Engineer: How does a nanobody grip a mostly β-strand surface where acidic and basic side chains lie among hydrophobic ones? The target is an SRPBCC domain-containing protein from Caulobacteraceae.

Target sequence: MAFRVEYRIGIKATSDAIWEVLSDLEFWGTWNPIHPKASGKIGIGQPLALRETIPGLPERDFNATVVEWVPRQQLIWAEKRGFMSRSVRYFEIEELDPGSCIFAIGEIFEGALGEVEGKRTKRVRKAAFEQLAEALRAKVEA

Starting nanobody: EVQLVESGGGVVQPGGSLRLSCVASRINYDFEFMAWYRQTPGNQRDWLATIRLSGSANYADSVKGRFTVSRDNAKNTVYLQMNSLRPEDTALYYCRDVVRDYWGQGTLVTVSS

Folding the sequences together gives this model.
């Protein structure tokens, strides 16, 4: 059984507009409150390098691997966090109507130690996801 | 340790329909994101659809409106209903547990008159 943390928000923008901001990793530091640094190429199997700053957790740099991506719809990466601990981060865009989308950000923690970590940190991670989602909305709706 | 088995492929005429199944072989299997892909010779696998445990689904533009993904969680099974099939839909079709990166061996679909 995996453990999941997720936040969803409505954004009054096209899926193209949201994707243009989300997929431009080099510029995440200009808007993204939990990933002040991000780099790499979005492609299946490609490595990403990220910095994570979540209030209540230690700042860290980590590498992730893109496991799936679809323009205007999804970006999914996986991270080996340690012994018996991995997670999968996902970003999803669901277009309801032209100029109206639901954006979701979430993370699935897997492995015996991964699930414990996810459960222990759920509150601060959900708050961080909310901050990211609201910053994205502000960026694209401006 | 988990096997994903696709079935339901076959030969169908243009405009026809097929329903593919993907069964997971493990009791108590949690498959939050299940996805369907297809592959033609000499090409990379193309994403077609992803379905969440809740039943919410996303589709590639190329199949939206023609293909429907669904799931029966009690049977650990995901389905791909393919309608209005075209010759360019001819491919080997795979299912995947995205979180754990498990793939099935594929089921062949041929759309030909």
């Amino acid at each position: 059984m995996a453990f999941r943390v997720e936040y969803r928000i409505g954004i009054k923008a096209t899926s193209d507009a949201i994707w243009e901001v989300l997929s431009d990793l080099e510029f995440w530091g200009t808007w993204n409150p939990i990933h002040p640094k991000a780099s790499g190429k979005i492609g299946i199997g490609q490595p990403l390098a990220l910095r994570e700053t979540i209030p209540g957790l230690p700042e860290r740099d980590f590498n992730a691997t893109v496991v799936e991506w679809v323009p205007r719809q999804q970006l999914i990466w996986a991270e080996k966090r340690g012994f018996m601990s991995r997670s999968v981060r996902y970003f999803e865009i669901e277009e309801l109507d032209p100029g109206s989308c639901i954006f979701a950000i979430g993370e699935i923690f897997e492995g015996a130690l991964g699930e414990v970590e996810g459960k222990r940190t759920k509150r601060v991670r959900k708050a961080a996801f909310e901050q990211l989602a609201e910053a994205l909305r502000a960026k694209v709706e401006a | 340790e988990v096997q994903l088995v696709e079935s339901g492929g076959g030969v169908v005429q243009p405009g026809g329909s097929l329903r593919l199944s993907c069964v997971a072989s493990r009791i108590n299997y949690d498959f939050e994101f299940m996805a369907w892909y297809r592959q033609t010779p000499g090409n990379q696998r193309d994403w077609l659809a992803t379905i969440r445990l809740s039943g919410s689904a996303n589709y590639a533009d190329s199949v939206k409106g023609r293909f429907t993904v669904s799931r029966d969680n009690a049977k650990n099974t995901v389905y791909l209903q393919m309608n209005s099939l075209r010759p360019e839909d001819t491919a080997l079709y795979y299912c995947r547990d995205v979180v754990r990166d498990y793939w099935g061996q594929g089921t062949l679909v041929t759309v030909s008159s």

Analyst: It has to cover the nonpolar patches while giving nearby charges suitable partners. All structures and outcomes here are computed, not measured. Numbering is sequential along each chain, with no antibody scheme.

Engineer: True or false: Arg52Asn, in the binder's CDR2, would boost affinity.

Analyst: False; predicted affinity drops sharply. Arg52 forms salt bridges with the target's Glu6 and Glu92 and a hydrogen bond with Tyr90, despite lying near positive Arg4 and Arg8. Short, neutral asparagine probably cannot replace those links, and the complex has no reliable predicted pose.

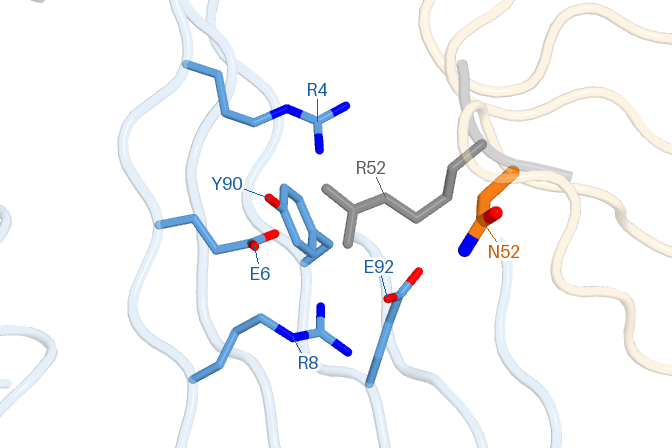
Arg52Asn, with the old side chain gray, the new one orange, and target residues, including Glu6, Tyr90 and Glu92, blue. Here and below, any dashes link polar atoms that lie close in one sampled model; a bond that most other predictions lack is treated as absent in the text.

Engineer: Will Phe33Leu, in CDR1, let the binder engage more strongly?

Analyst: No, less strongly, the prediction says. Phe33 rests against the target's Tyr90, Glu92 and Ile108. With leucine the binder's placement becomes uncertain, suggesting that this patch needs the broad ring.

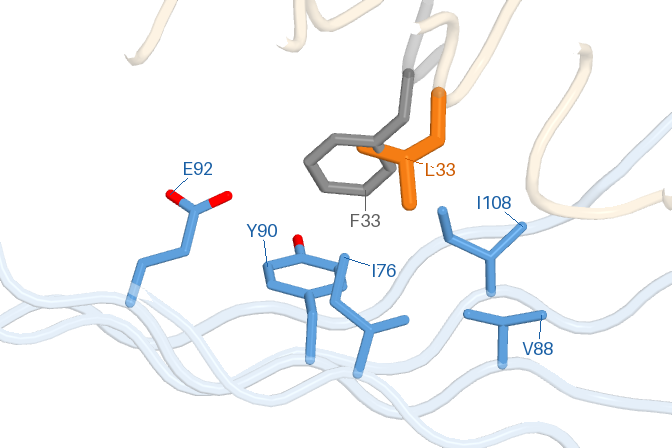
Phe33Leu near target Tyr90, Glu92 and Ile108.

Engineer: Is binding enhanced by Thr50Asn, in CDR2?

Analyst: Yes, greatly enhanced in the model. Threonine only grazes the target's Gln74, whereas asparagine hydrogen-bonds to it, plausibly because its amide reaches farther. The binder's Trp47, Phe33 and Arg52 also gain packing against Gln74, Ile76 and Tyr90 respectively, though some contacts lapse, including Arg96's bond to the target backbone. This becomes the working design.

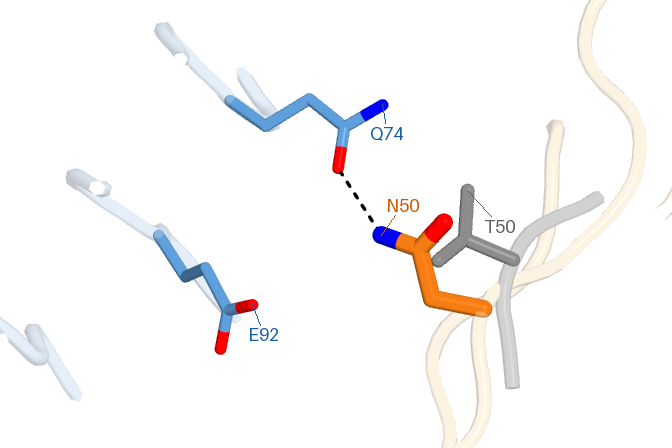
Thr50Asn near target Gln74 and Glu92.

Engineer: Compared with that design, does Ala57Thr improve binding?

Analyst: Yes, predicted binding improves, and the mutation is kept. Neither side chain at this CDR2 position steadily touches the target. The binder's Arg52 no longer sits near the like-charged target Arg4, but the contacts offer no firm explanation.

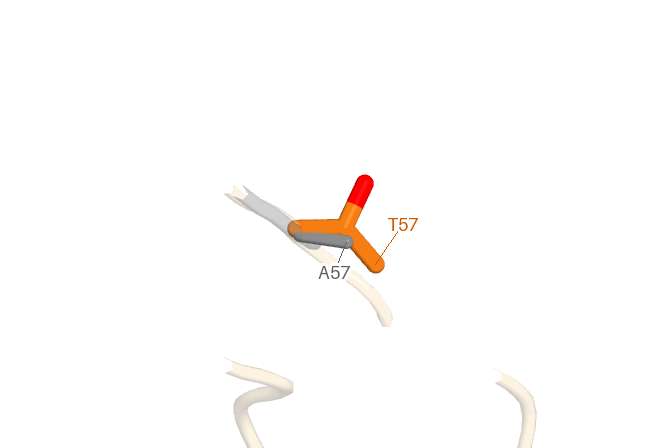
Ala57Thr, with no target residue close enough to draw.

Engineer: True or false: Asp30Gly, in CDR1, would raise affinity.

Analyst: False; computed affinity falls. Asp30 lies against the target's Met1 and hydrogen-bonds to the backbone of Ala2; glycine does neither. The binder's Glu32 picks up that backbone bond but loses its salt bridge with Arg4, so the cost may be partly indirect.

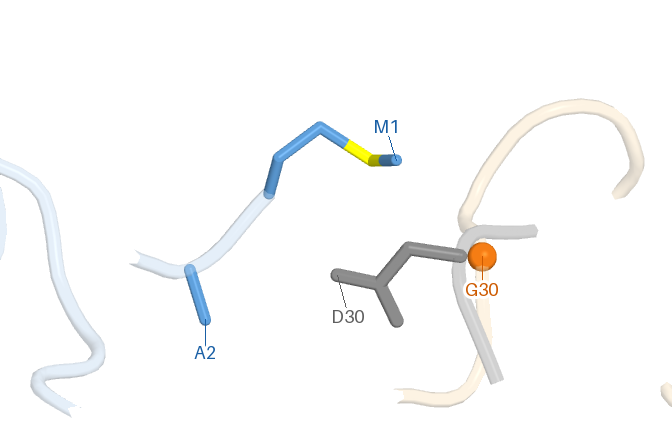
Asp30Gly near target Met1 and Ala2.

Engineer: Will Ser56Ile, in CDR2, strengthen engagement?

Analyst: No, it is predicted to be much weaker. Serine hydrogen-bonds to the target's Arg8, while isoleucine has no hydroxyl and merely brushes it. The binder's Arg52 also ends up near Arg4 again. This charged spot seems to suit a small polar group.

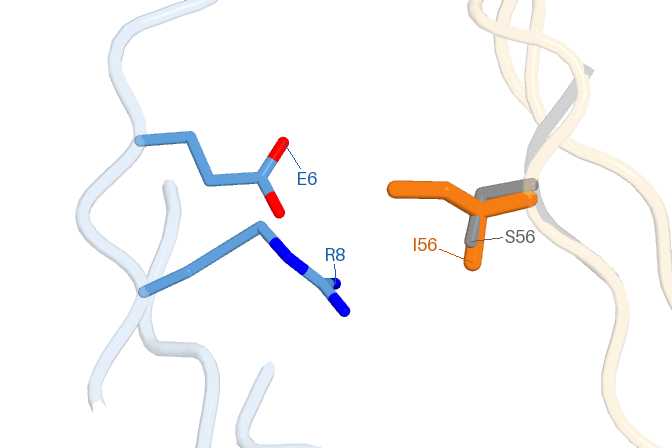
Ser56Ile near target Glu6 and Arg8.

Engineer: Does Arg52Ile enhance binding?

Analyst: No, modelled binding is greatly diminished, with no dependable pose. In the working design, Arg52 both leans on and hydrogen-bonds to the target's Tyr90, and pairs with Glu92. Isoleucine offers nonpolar surface, but presumably misses the charge and reach.

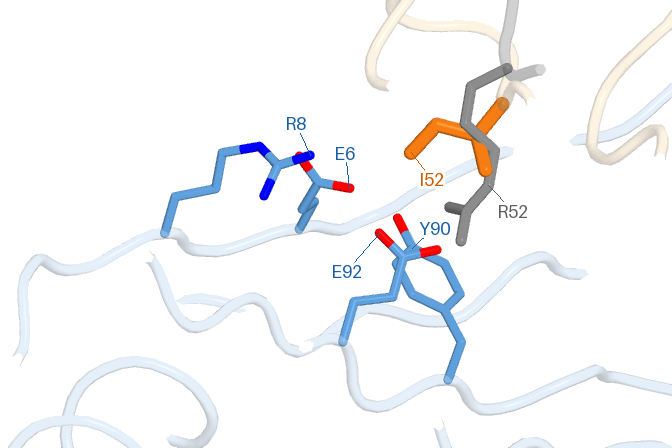
Arg52Ile near target Glu6, Arg8, Tyr90 and Glu92.

Engineer: Against the working design, is Phe33Pro an improvement?

Analyst: No, predicted binding declines steeply, and no convincing complex emerges. Phe33 now covers the target's Ile76, Tyr90 and Ile108. Proline, like leucine, lacks the aromatic face, and it may also distort the binder's backbone.

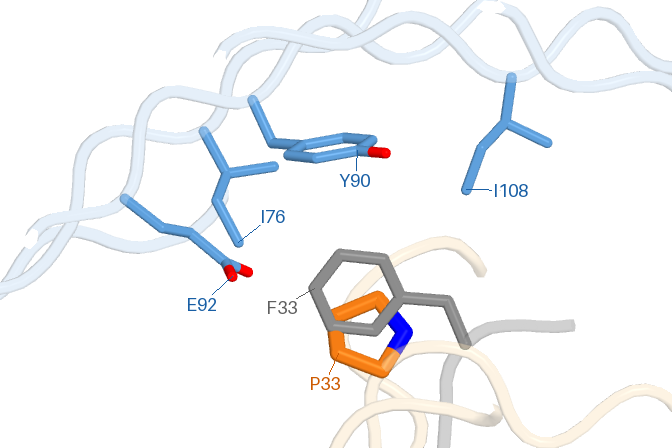
Phe33Pro near target Ile76, Tyr90 and Ile108.

Engineer: True or false: Glu32Ser, in CDR1, would increase affinity.

Analyst: False; expected affinity plunges. Glu32 nestles against the target's Ala2, Arg4 and Ile108, forming a salt bridge with Arg4. Serine loses the bridge and only skims Ala2 and Ile108, so both charge and length may matter.

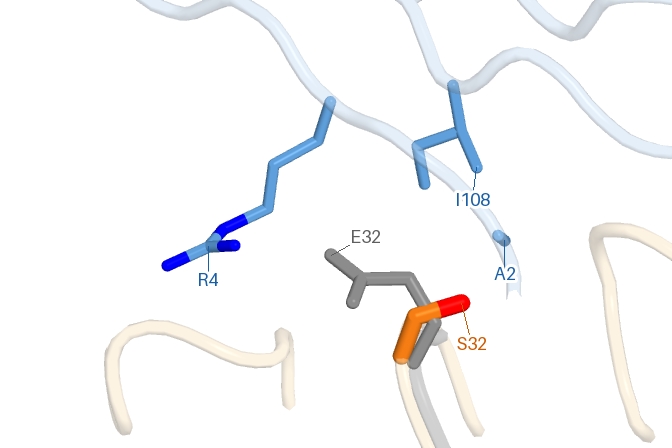
Glu32Ser near target Ala2, Arg4 and Ile108.

Engineer: Will Arg52Trp give a stronger hold?

Analyst: No, a far weaker one is predicted, again without a trustworthy pose. Tryptophan could in principle stack on the target's Tyr90, but cannot form arginine's salt bridge with Glu92. Asparagine, isoleucine and tryptophan all lack positive charge, which is the likeliest common cause.

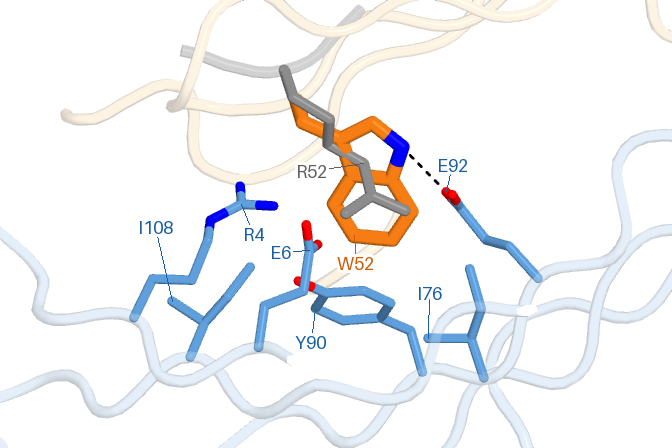
Arg52Trp near target Glu6, Tyr90 and Glu92.

Engineer: Is binding enhanced by Asn58Leu, in CDR2?

Analyst: Yes, the model has it enhanced. Asparagine scarcely reaches the target's Glu92, while leucine settles against Gln74, Glu92 and Glu94, probably using the nonpolar stems of those polar side chains. Hydrogen bonding to the target's Gln73 shifts from the binder's Asp61 to its Tyr59 backbone. Leu58 joins the working design.

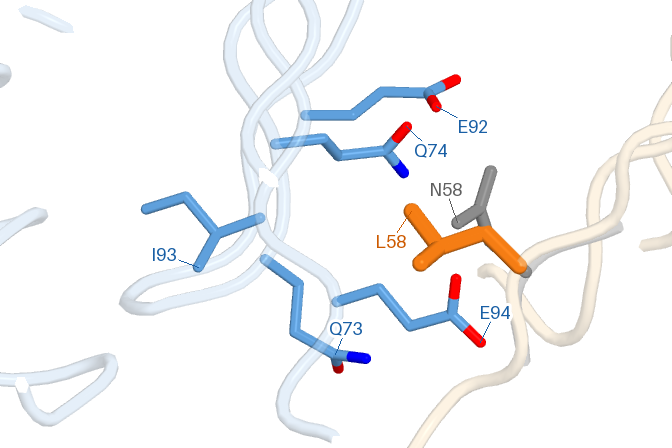
Asn58Leu near target Gln74, Glu92 and Glu94.

Engineer: Compared with this design, does Leu53Gln bind better?

Analyst: No, predicted binding is on a par, so leucine stays. Either side chain at this CDR2 position only grazes the target's Arg4, apparently leaving little to gain or lose.

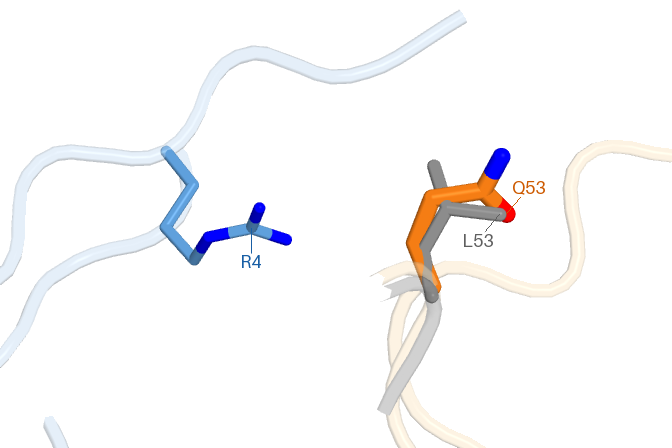
Leu53Gln near target Arg4.

Engineer: True or false: Glu32Trp would boost affinity.

Analyst: False; computed affinity falls a long way. Tryptophan still lies against the target's Ala2 and Arg4, but gives up the salt bridge and the Ile108 contact, while the binder's Asp30 loses Met1 and Ala2. Together with the serine result, this suggests that bulk cannot replace the acid.

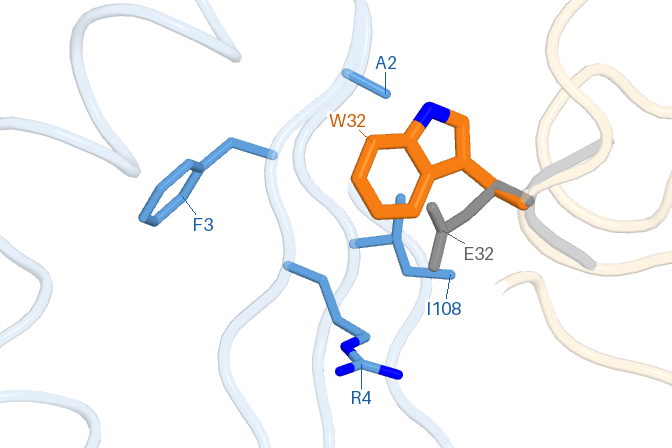
Glu32Trp near target Ala2, Arg4 and Ile108.

Engineer: Will Arg100Leu, in CDR3, make the binder engage more strongly?

Analyst: No, about as strongly, by prediction, and arginine stays. Leucine keeps the packing against the target's Glu110 but loses the salt bridge, and the binder's Asp30 loses its bond to Ala2. Evidently some ion pairs can be spared.

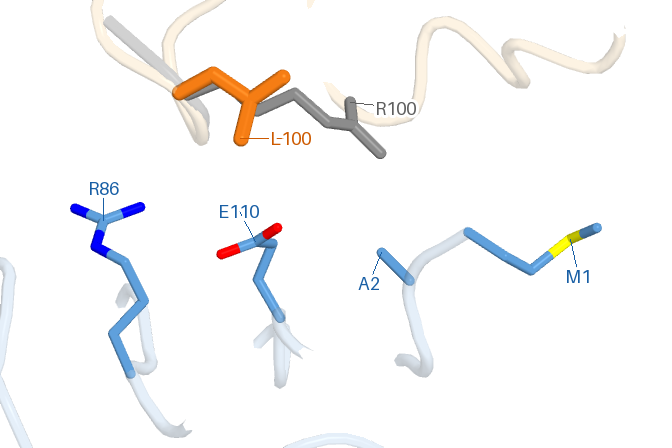
Arg100Leu near target Arg86 and Glu110.

Engineer: Does Val99Glu, next to it, enhance binding?

Analyst: No, predicted binding is severely diminished. Val99 sits against the target's Ile108 and Glu110, and makes a backbone hydrogen bond with Arg86. Glutamate keeps the packing but loses that bond and brings a negative charge beside Glu110, which likely repels it. The binder's Ser56 also lets go of Arg8.

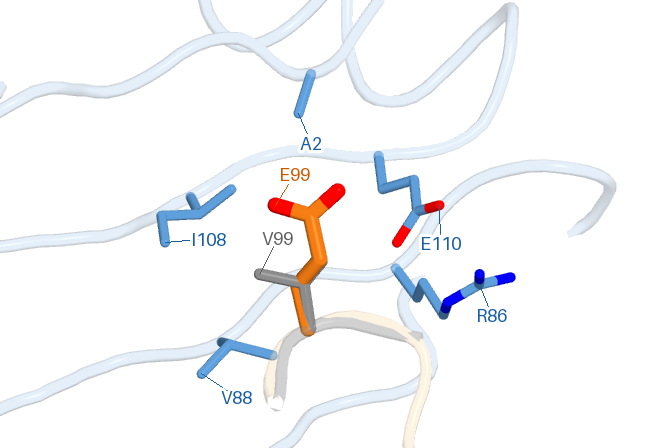
Val99Glu near target Arg86, Ile108 and Glu110.

Engineer: Relative to the working design, does Tyr59Leu, in CDR2, improve binding?

Analyst: No, modelled binding is comparable, and tyrosine remains. The hydrogen bond to the target's Gln73 is a backbone one, which leucine retains. The binder's Asp61 gains a backbone bond to Gln73, while Leu58 slips off Gln74.

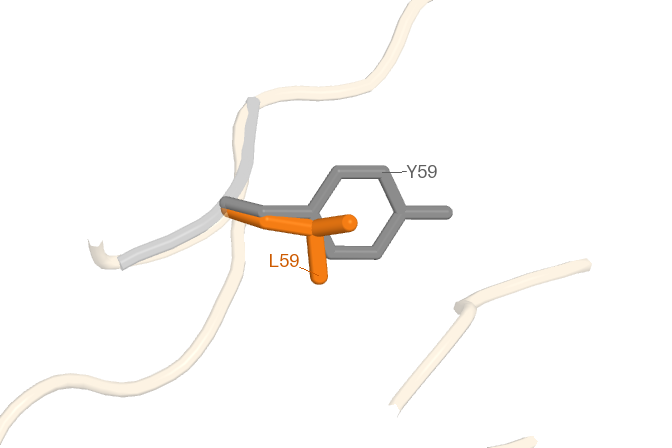
Tyr59Leu, with no target residue close enough to draw.

Engineer: True or false: Tyr59Thr would raise affinity.

Analyst: False; predicted affinity stays level, so it is not adopted. The backbone bond to the target's Gln73 survives, and the binder's Asp61 again adds one. The side chain here appears to matter little.

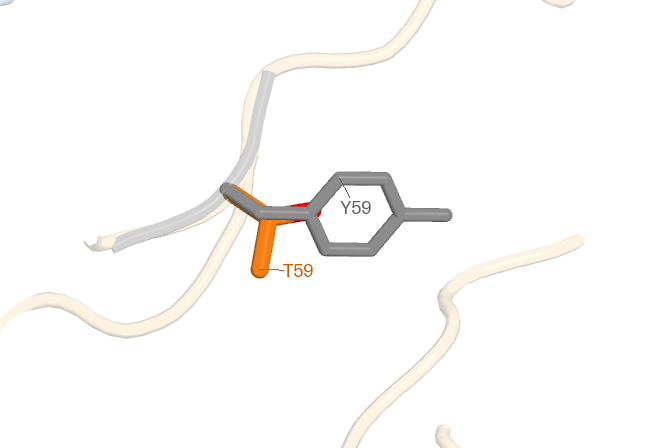
Tyr59Thr, with no target residue near enough to show.

Engineer: Which design comes out best overall?

Analyst: Thr50Asn+Ala57Thr+Asn58Leu, which has a confidently modelled interface and is predicted to bind far better than the starting nanobody.

Final sequence: EVQLVESGGGVVQPGGSLRLSCVASRINYDFEFMAWYRQTPGNQRDWLANIRLSGSTLYADSVKGRFTVSRDNAKNTVYLQMNSLRPEDTALYYCRDVVRDYWGQGTLVTVSS

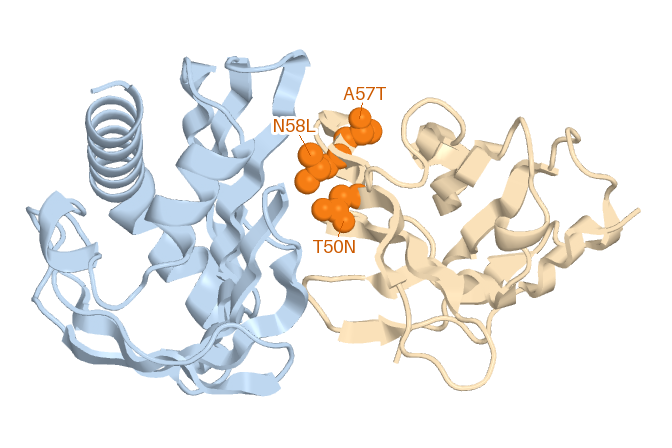
The final complex, with the target pale blue, the binder pale orange, and side chains that differ from the start as orange spheres.

Engineer: What does this target want from a binder?

Analyst: The predictions favor an aromatic Phe33 over the target's Ile76, Tyr90 and Ile108, flanked by matched charges: Arg52 for the target's Glu6 and Glu92, and Glu32 for its Arg4. They favor polar Asn50 and Ser56 for the target's Gln74 and Arg8, Asp30 at its N-terminus, and nonpolar Leu58 and Val99 against its side chains. Thr57 helps for unclear reasons. The binder's Tyr37, Trp47 and Asp61 also make contacts, but their importance is untested.

Binder positions 53, 59 and 100 tolerate the replacements tried. The predictions argue against removing the charge at 32 or 52, losing the ring at 33, putting glycine at 30 or a bulky hydrophobe at 56, and placing an acid at 99 beside the target's Glu110.